A lone tryptophan, with a phenylalanine beside it, marked one side of the binding site on the target, an HTH merR-type domain-containing protein from Alphaproteobacteria. A long C-terminal helix rich in leucine and isoleucine supplied the other side. All structures and binding effects described here came from computation, and none from measurement.

Target sequence, possibly a single domain of the protein: MSEISSYYTISNVSKKLKVPTHVLRFWEKKFNFIKPKKNQTGRRYYSNQDIVNLEIIKDLLHNKGYTIAGAIKHMKNNDQLDNKNEIDHLNVSNEALVKKIEETSDLILIAKNILKKY

Starting binder, a 66-residue minibinder: MNKEEIDEIIESLDEEESYAMEYAKEKLEEKKKEGTKLTKKEKKKILNQFRYVLEMFLDTIAEVIQ

The predicted pose of the binder on its target:
Amino acid sequence: MSEISSYYTISNVSKKLKVPTHVLRFWEKKFNFIKPKKNQTGRRYYSNQDIVNLEIIKDLLHNKGYTIAGAIKHMKNNDQLDNKNEIDHLNVSNEALVKKIEETSDLILIAKNILKKY
Amino acid sequence: MNKEEIDEIIESLDEEESYAMEYAKEKLEEKKKEGTKLTKKEKKKILNQFRYVLEMFLDTIAEVIQ
């Protein structure tokens, strides 16, 4: 067993980045260049480079307001912004915003009820 | 993925939606007190938080259905 580890378990990464493990698995699916190694029992191990990439993903999504698609494009093309998906060009009133939130929340409820049946 | 894992994901995503809702309410109330409006960037960030939660629910459904 290594006395010095440059690899982290998903639980360690979750604590380090303050991101739930299911979110990390979701990001792994969406950002196909995130490929943690798996040991003999199937346990994921993230490298330091994986951590750097996950930190960038977190910043793009949580701080810079990128959509998933925008963040993928940004990291693949290394510095081009998706102007239509990242920057709010819409003249959206507060009332229109509330309507969109309600519509999205209704869809979330439907999706949640579907998932609960499994 | 088993039932327990699904329930944990639902609980976590519910917490994220609740946080997104609290954030939206606080920002709207804050702007109301100031007599100012949410910027376009603030509105987009708020909405993207909800869209992000929805996308994760849909992805989880897709994984379970397979």

In the starting model, the binder's second helix ran along the target's long helix from Leu97 to Leu115 and also reached the target's Phe26 and Trp27. Its first helix met the target's His22 and the far end of the long helix. Each trial introduced mutations into the baseline, meaning the best binder so far, and was judged against it.

As long as p.Lys3Val+p.Asn48Ile was included, the binder was predicted to underperform the baseline. Position 3, in the first helix, only grazed the target's Tyr118 as either residue. Asn48, in the second helix, had hydrogen-bonded to the backbone of the target's Gly65. Isoleucine lay against the target's Gly65, Tyr66 and Thr67 but could not make that bond, which was the likelier cost.

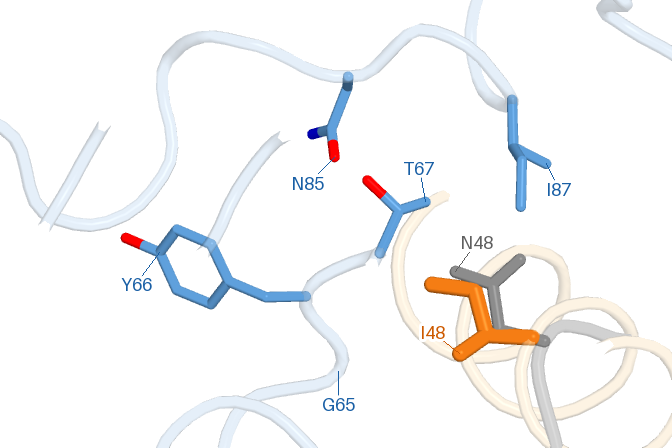
Binder mutation p.Asn48Ile near Gly65, Tyr66 and Thr67, with the old side chain in gray, the new one in orange and the target's residues in blue. These views use one predicted model apiece and draw its polar contacts as dashes; some don't hold up in repeat predictions, and the text doesn't count them.

According to the prediction, the p.Lys43Ala+p.Thr60Ala variant bound about as well as the baseline, which was kept. Both positions lay in the second helix. Ala43 lost the lysine's hydrogen bond to the backbone of the target's Val92 but still touched Val92 and Leu97, and Ala60 still met the target's Leu115. A new backbone hydrogen bond between the binder's Leu38 and the target's Val92 may have compensated.

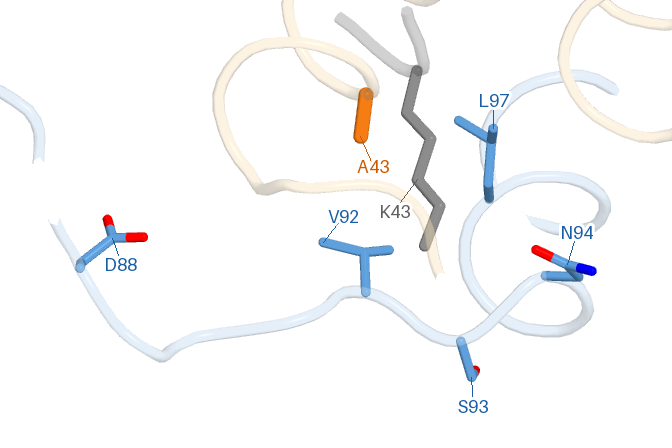
Binder mutation p.Lys43Ala, with the target's Val92, Asn94 and Leu97.

With p.Ile6Leu+p.Asn48Gln, the binder might well bind far less avidly, the modelling suggested. Ile6, in the first helix, had rested against the target's Leu115 and Tyr118, while Asn48 had bonded to the target's Gly65 backbone. The variant could not be placed reliably, so its contacts offered no explanation. Glutamine's extra carbon may have misplaced the amide, though leucine's different branching could also have been responsible.

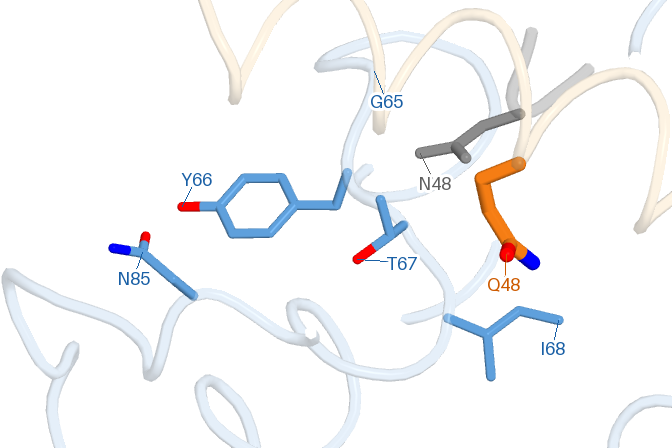
Binder mutation p.Asn48Gln, with the target's Gly65, Tyr66, Thr67 and Ile68.

With p.Arg51Ser+p.Phe57Leu, the binder's computed hold on the target was essentially unchanged, and the baseline stayed. In the second helix, Ser51 removed a positive charge from beside the target's Lys100 and only brushed its Thr104. Leu57 kept the phenylalanine's contacts with the target's Ile108, Ala111 and Lys112 but fell short of Leu115. The binder's Glu17 also gained a salt bridge to the target's Lys112. Electrostatic gains may have offset the smaller hydrophobic side chain.

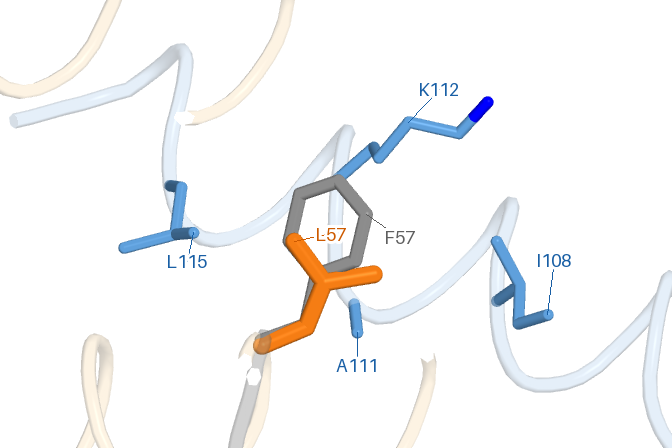
Binder mutation p.Phe57Leu, with the target's Ile108, Ala111, Lys112 and Leu115.

Whenever it carried p.Asn48Glu+p.Ile61Met, the binder was expected to fall far short of the baseline. No dependable arrangement of the complex emerged. Glutamate, unlike Asn48, would have had no side-chain donor for a backbone carbonyl in the target's Gly65 loop. Flexible methionine might also have fitted poorly where Ile61, late in the second helix, had nestled against the target's Ala111, Ile114 and Leu115. The two effects could not be separated.

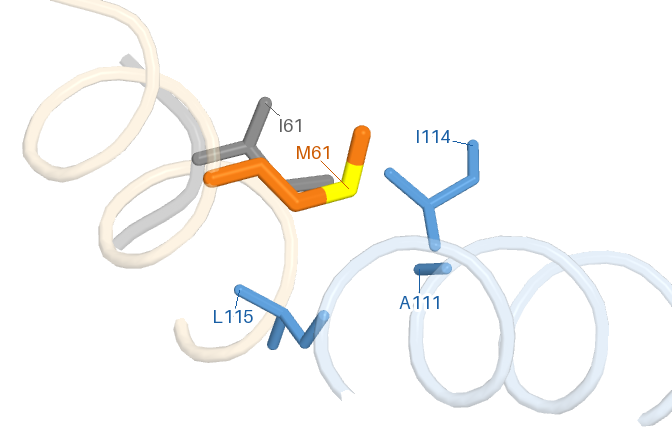
Binder mutation p.Ile61Met, with the target's Ala111, Ile114 and Leu115.

The prediction had the p.Glu17Val+p.Lys43Ala variant binding much like the baseline, and it was not adopted. Val17, in the first helix, gave up a hydrogen bond to the target's Ser105 while staying against Ile108. Ala43 kept contact only with the target's Leu97, losing the bond to Val92. Neither hydrogen bond appeared essential.

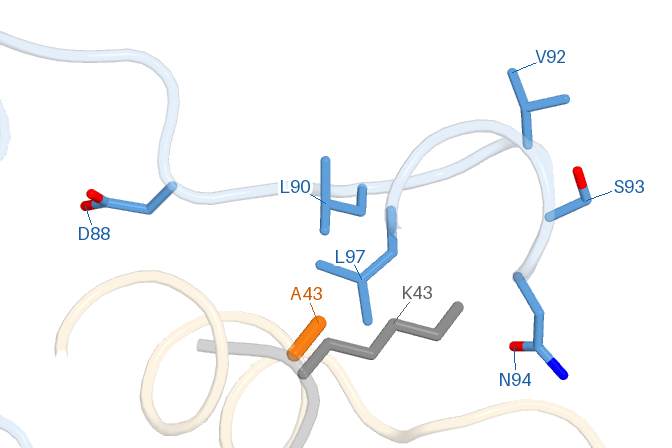
Binder mutation p.Lys43Ala, with the target's Leu90, Val92 and Leu97.

With p.Ser12Phe+p.Arg51Asn, the binder might well bind more avidly, according to the model, and this variant became the baseline. Ser12, in the first helix, had hydrogen-bonded to the target's His22. Phenylalanine instead covered the target's Val19, Pro20 and Val23, a nonpolar patch suited to a large ring. Asn51 scarcely reached the target's Thr104 but removed the like-charge pairing with its Lys100. Elsewhere, the binder's Glu16 gained a hydrogen bond to the target's His62, and its Asp59 lost a salt bridge to the target's Lys29. Added burial and reduced repulsion were both plausible causes.

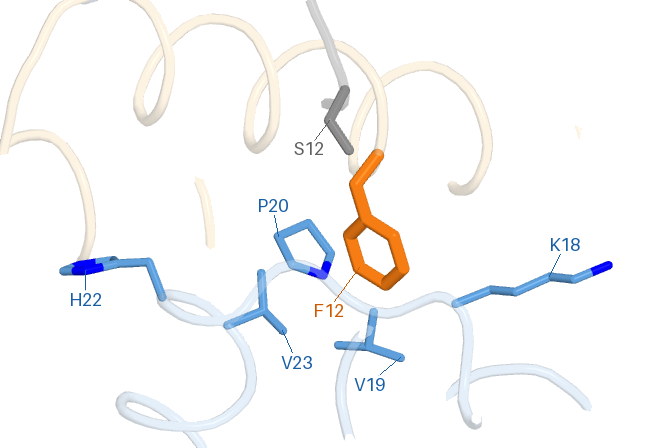
Binder mutation p.Ser12Phe, with the target's Val19, Pro20, His22 and Val23.

With p.Lys37Asn+p.Gln49Pro, the predicted hold tightened, and both mutations joined the baseline. Position 37, in the loop between the binder's helices, had no lasting target contact before or after. Gln49, in the second helix, had hydrogen-bonded to the backbone of the target's His62, whereas proline sat against its Gly65. The binder's Lys45 also traded a backbone bond with the target's Asn63 for contact with Lys64. Proline usually strains a helix, but here it may have shaped the binder to the target's loop. The contacts did not settle which mutation helped.

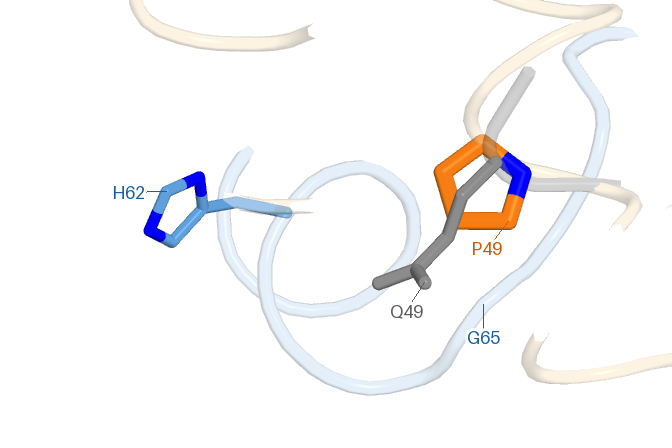
Binder mutation p.Gln49Pro, with the target's His62 and Gly65.

Provided p.Leu54Thr+p.Asp59Ser was present, the binder was predicted to trail the new baseline by a wide margin. Leu54, midway along the second helix, had spanned the target's Thr104, Leu107 and Ile108, but the smaller, more polar threonine reached only Leu107. Asp59 had by then formed a salt bridge with the target's Lys30, which serine exchanged for contact with Phe26. Both losses probably contributed.

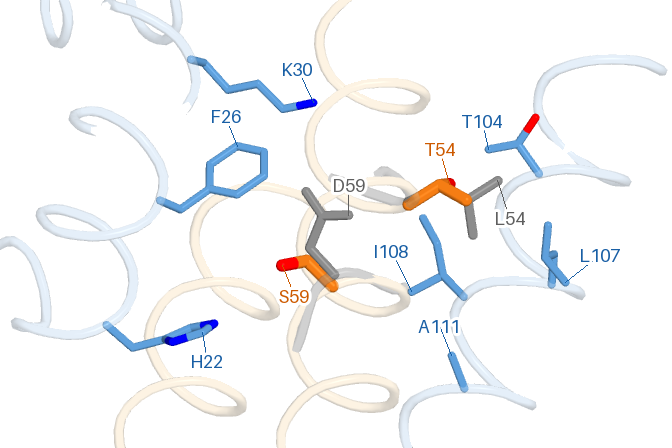
Binder mutations p.Leu54Thr+p.Asp59Ser, with the target's Phe26, Lys30, Thr104, Leu107 and Ile108.

By the prediction, the p.Leu47Asn+p.Phe50Asp variant bound far worse than the baseline. On neighbouring turns of the second helix, Leu47 had covered the target's Lys100 and Ile101, and Phe50 its Ile101 and Thr104. The variant yielded no trustworthy binding geometry. Burying an amide and a carboxylate against isoleucine would have meant shedding their water with little in return, a likely reason for the result.

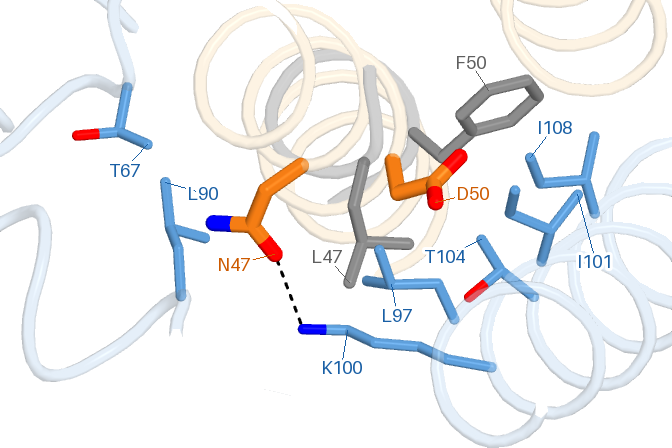
Binder mutations p.Leu47Asn+p.Phe50Asp, with the target's Lys100, Ile101 and Thr104.

With p.Glu17Ala+p.Tyr52His, the modelled binder might well bind much less avidly. Ala17 lost the glutamate's contacts with the target's Ser105 and Ile108. Tyr52, in the second helix, had leaned on the target's Leu61 and Ile68, and the smaller, more polar histidine retained only Ile68. The earlier tolerance of valine at 17 cast suspicion on histidine, although valine had preserved the Ile108 contact and alanine did not.

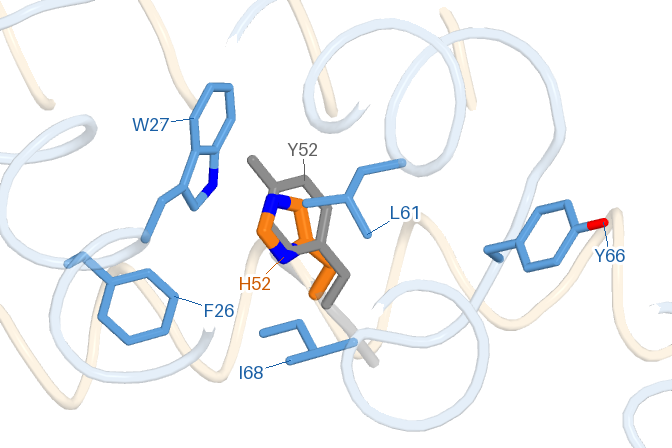
Binder mutation p.Tyr52His, with the target's Trp27, Leu61 and Ile68.

With p.Leu47Ile+p.Asp59Asn, the computed hold loosened. Ile47 met the target's Lys100 and Ile101 just as leucine had. Neutral Asn59 touched the target's Phe26 but could not form a salt bridge with Lys30, and the binder's Glu55 lost its own bridge to that lysine. The missing charge pairing seemed the likelier cause, though isoleucine's weaker preference for helices may have contributed.

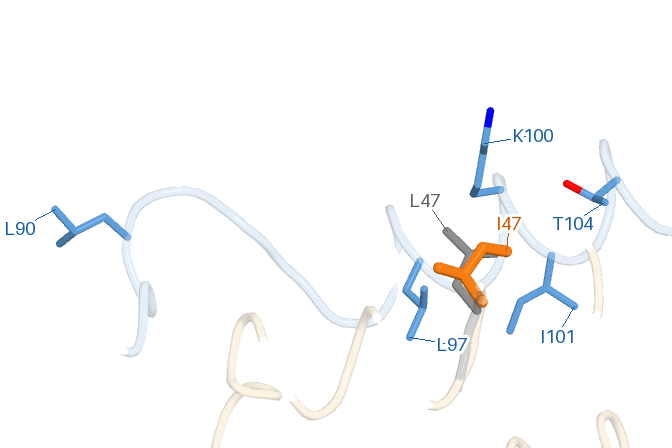
Binder mutation p.Leu47Ile, with the target's Leu97, Lys100 and Ile101.

So long as it included p.Thr60Ala+p.Val64Ala, the binder was expected to perform far below the baseline. Near the end of the second helix, Ala60 kept the target's Leu115 but swapped Phe26 for His22, and Ala64 still touched the target's Tyr118. The binder's Leu54 also lost contact with the target's Thr104. Alanine at 60 had been tolerated in an earlier background, so trimming Val64, or both together, may have left too little bulk. The contacts alone did not explain so large a drop.

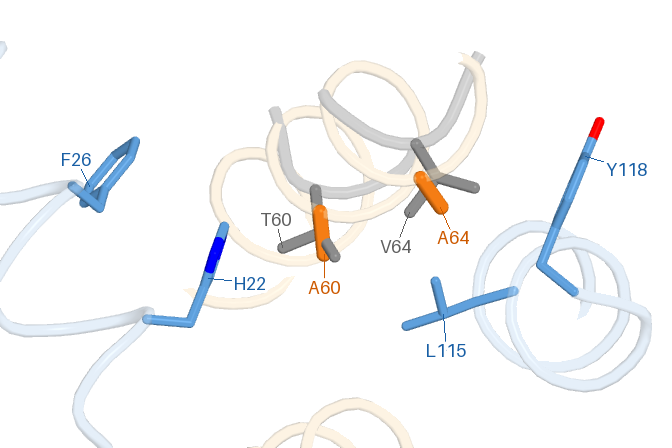
Binder mutations p.Thr60Ala+p.Val64Ala, with the target's His22, Phe26, Leu115 and Tyr118.

As predicted by the model, the p.Glu5Gln+p.Leu47Tyr variant bound no differently to speak of, leaving the baseline in place. Gln5, in the first helix, touched the target's His22 as glutamate had. Tyr47 maintained contact with the target's Lys100 and Ile101 and added a hydrogen bond to Thr104. The position evidently had room for a ring, but the extra bond brought no clear net gain.

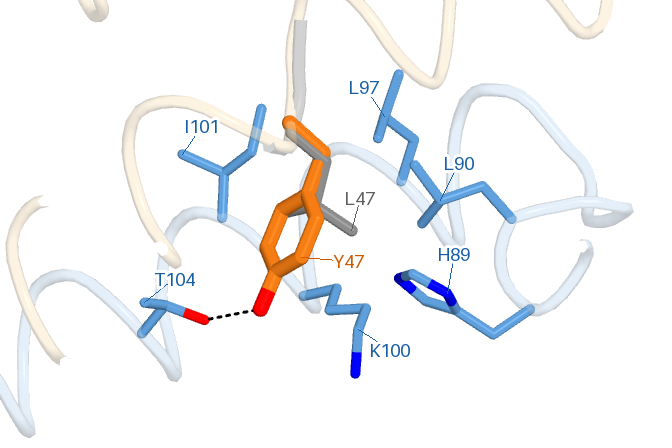
Binder mutation p.Leu47Tyr, with the target's Lys100, Ile101 and Thr104.

With p.Ile46Phe+p.Leu47Lys, the binder might well bind less avidly, by the computed estimate. Phe46 extended the isoleucine's contact with the target's Leu97 to Ile101. Lys47, however, only skimmed the target's Leu90, Leu97 and Ile101, and no longer lay against Lys100. Losing leucine's cover and bringing a positive charge near that lysine probably outweighed anything the ring added.

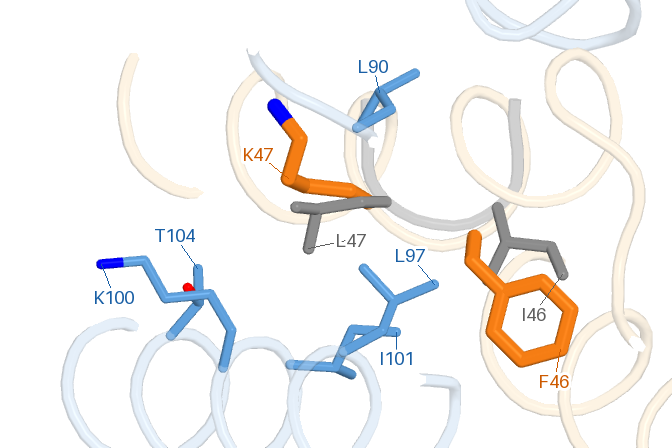
Binder mutations p.Ile46Phe+p.Leu47Lys, with the target's Leu90, Leu97, Lys100 and Ile101.

With p.Lys45Asn+p.Leu54Phe, the predicted hold loosened sharply. Asn45 lost the lysine's contact with the target's Lys64. Phe54 kept the target's Leu107 and Ile108 but shifted from Thr104 to Ala111. Farther away, the binder's Phe12, Pro49 and Asp59 parted from the target's Val19, Gly65 and Lys30, respectively. Such scattered losses suggested that the bulkier ring had nudged the binder out of position, although Asn45 could not be excluded.

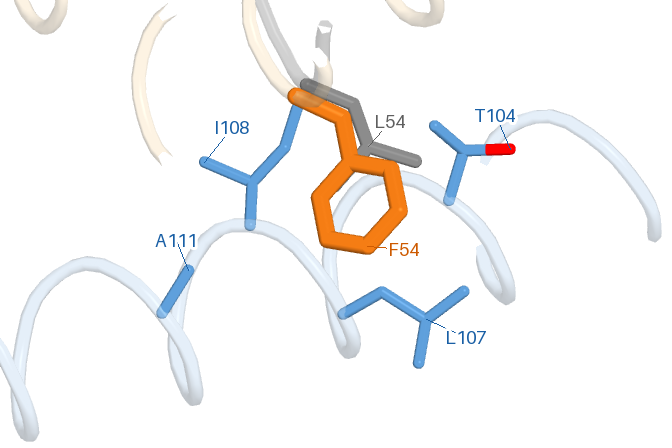
Binder mutation p.Leu54Phe, with the target's Thr104, Leu107, Ile108 and Ala111.

The best design overall carried p.Ser12Phe+p.Lys37Asn+p.Gln49Pro+p.Arg51Asn. It was predicted to bind far better than the starting binder, with a confidently modelled interface.

Final binder: MNKEEIDEIIEFLDEEESYAMEYAKEKLEEKKKEGTNLTKKEKKKILNPFNYVLEMFLDTIAEVIQ

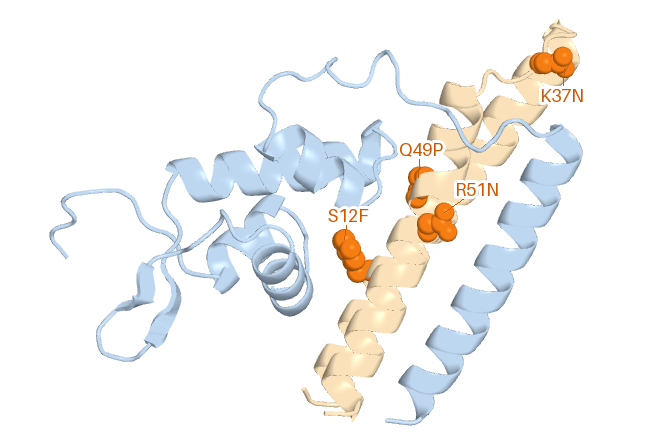
The whole final complex, with the target in pale blue, the binder in pale orange and the side chains that differ from the start as orange spheres.

Because every trial paired its mutations, preferences at single positions remained inferences. The predictions favored a continuous hydrophobic stripe along the target's long helix, formed by the binder's Leu47, Phe50, Leu54, Phe57, Ile61 and Val64. Position 47 accepted tyrosine and 57 accepted leucine, whereas 54 did best as leucine, ahead of a smaller or a larger residue. Around that stripe, they favored a ring at binder position 12 over the target's Val19, Pro20 and Val23, and Tyr52 against the target's Leu61 and Ile68. The target's Gly65 loop was best met by the short amide of Asn48, with Pro49 beside it. Charge preferences followed the target's lysines, with an acid at binder position 59 for Lys30 and a neutral residue at 51 near Lys100, while the hydrogen bonds from the binder's Glu17 and Lys43 appeared dispensable. The predictions argued against putting small polar or charged residues into the stripe, replacing Asn48, neutralizing Asp59, or cutting both 60 and 64 back to alanine.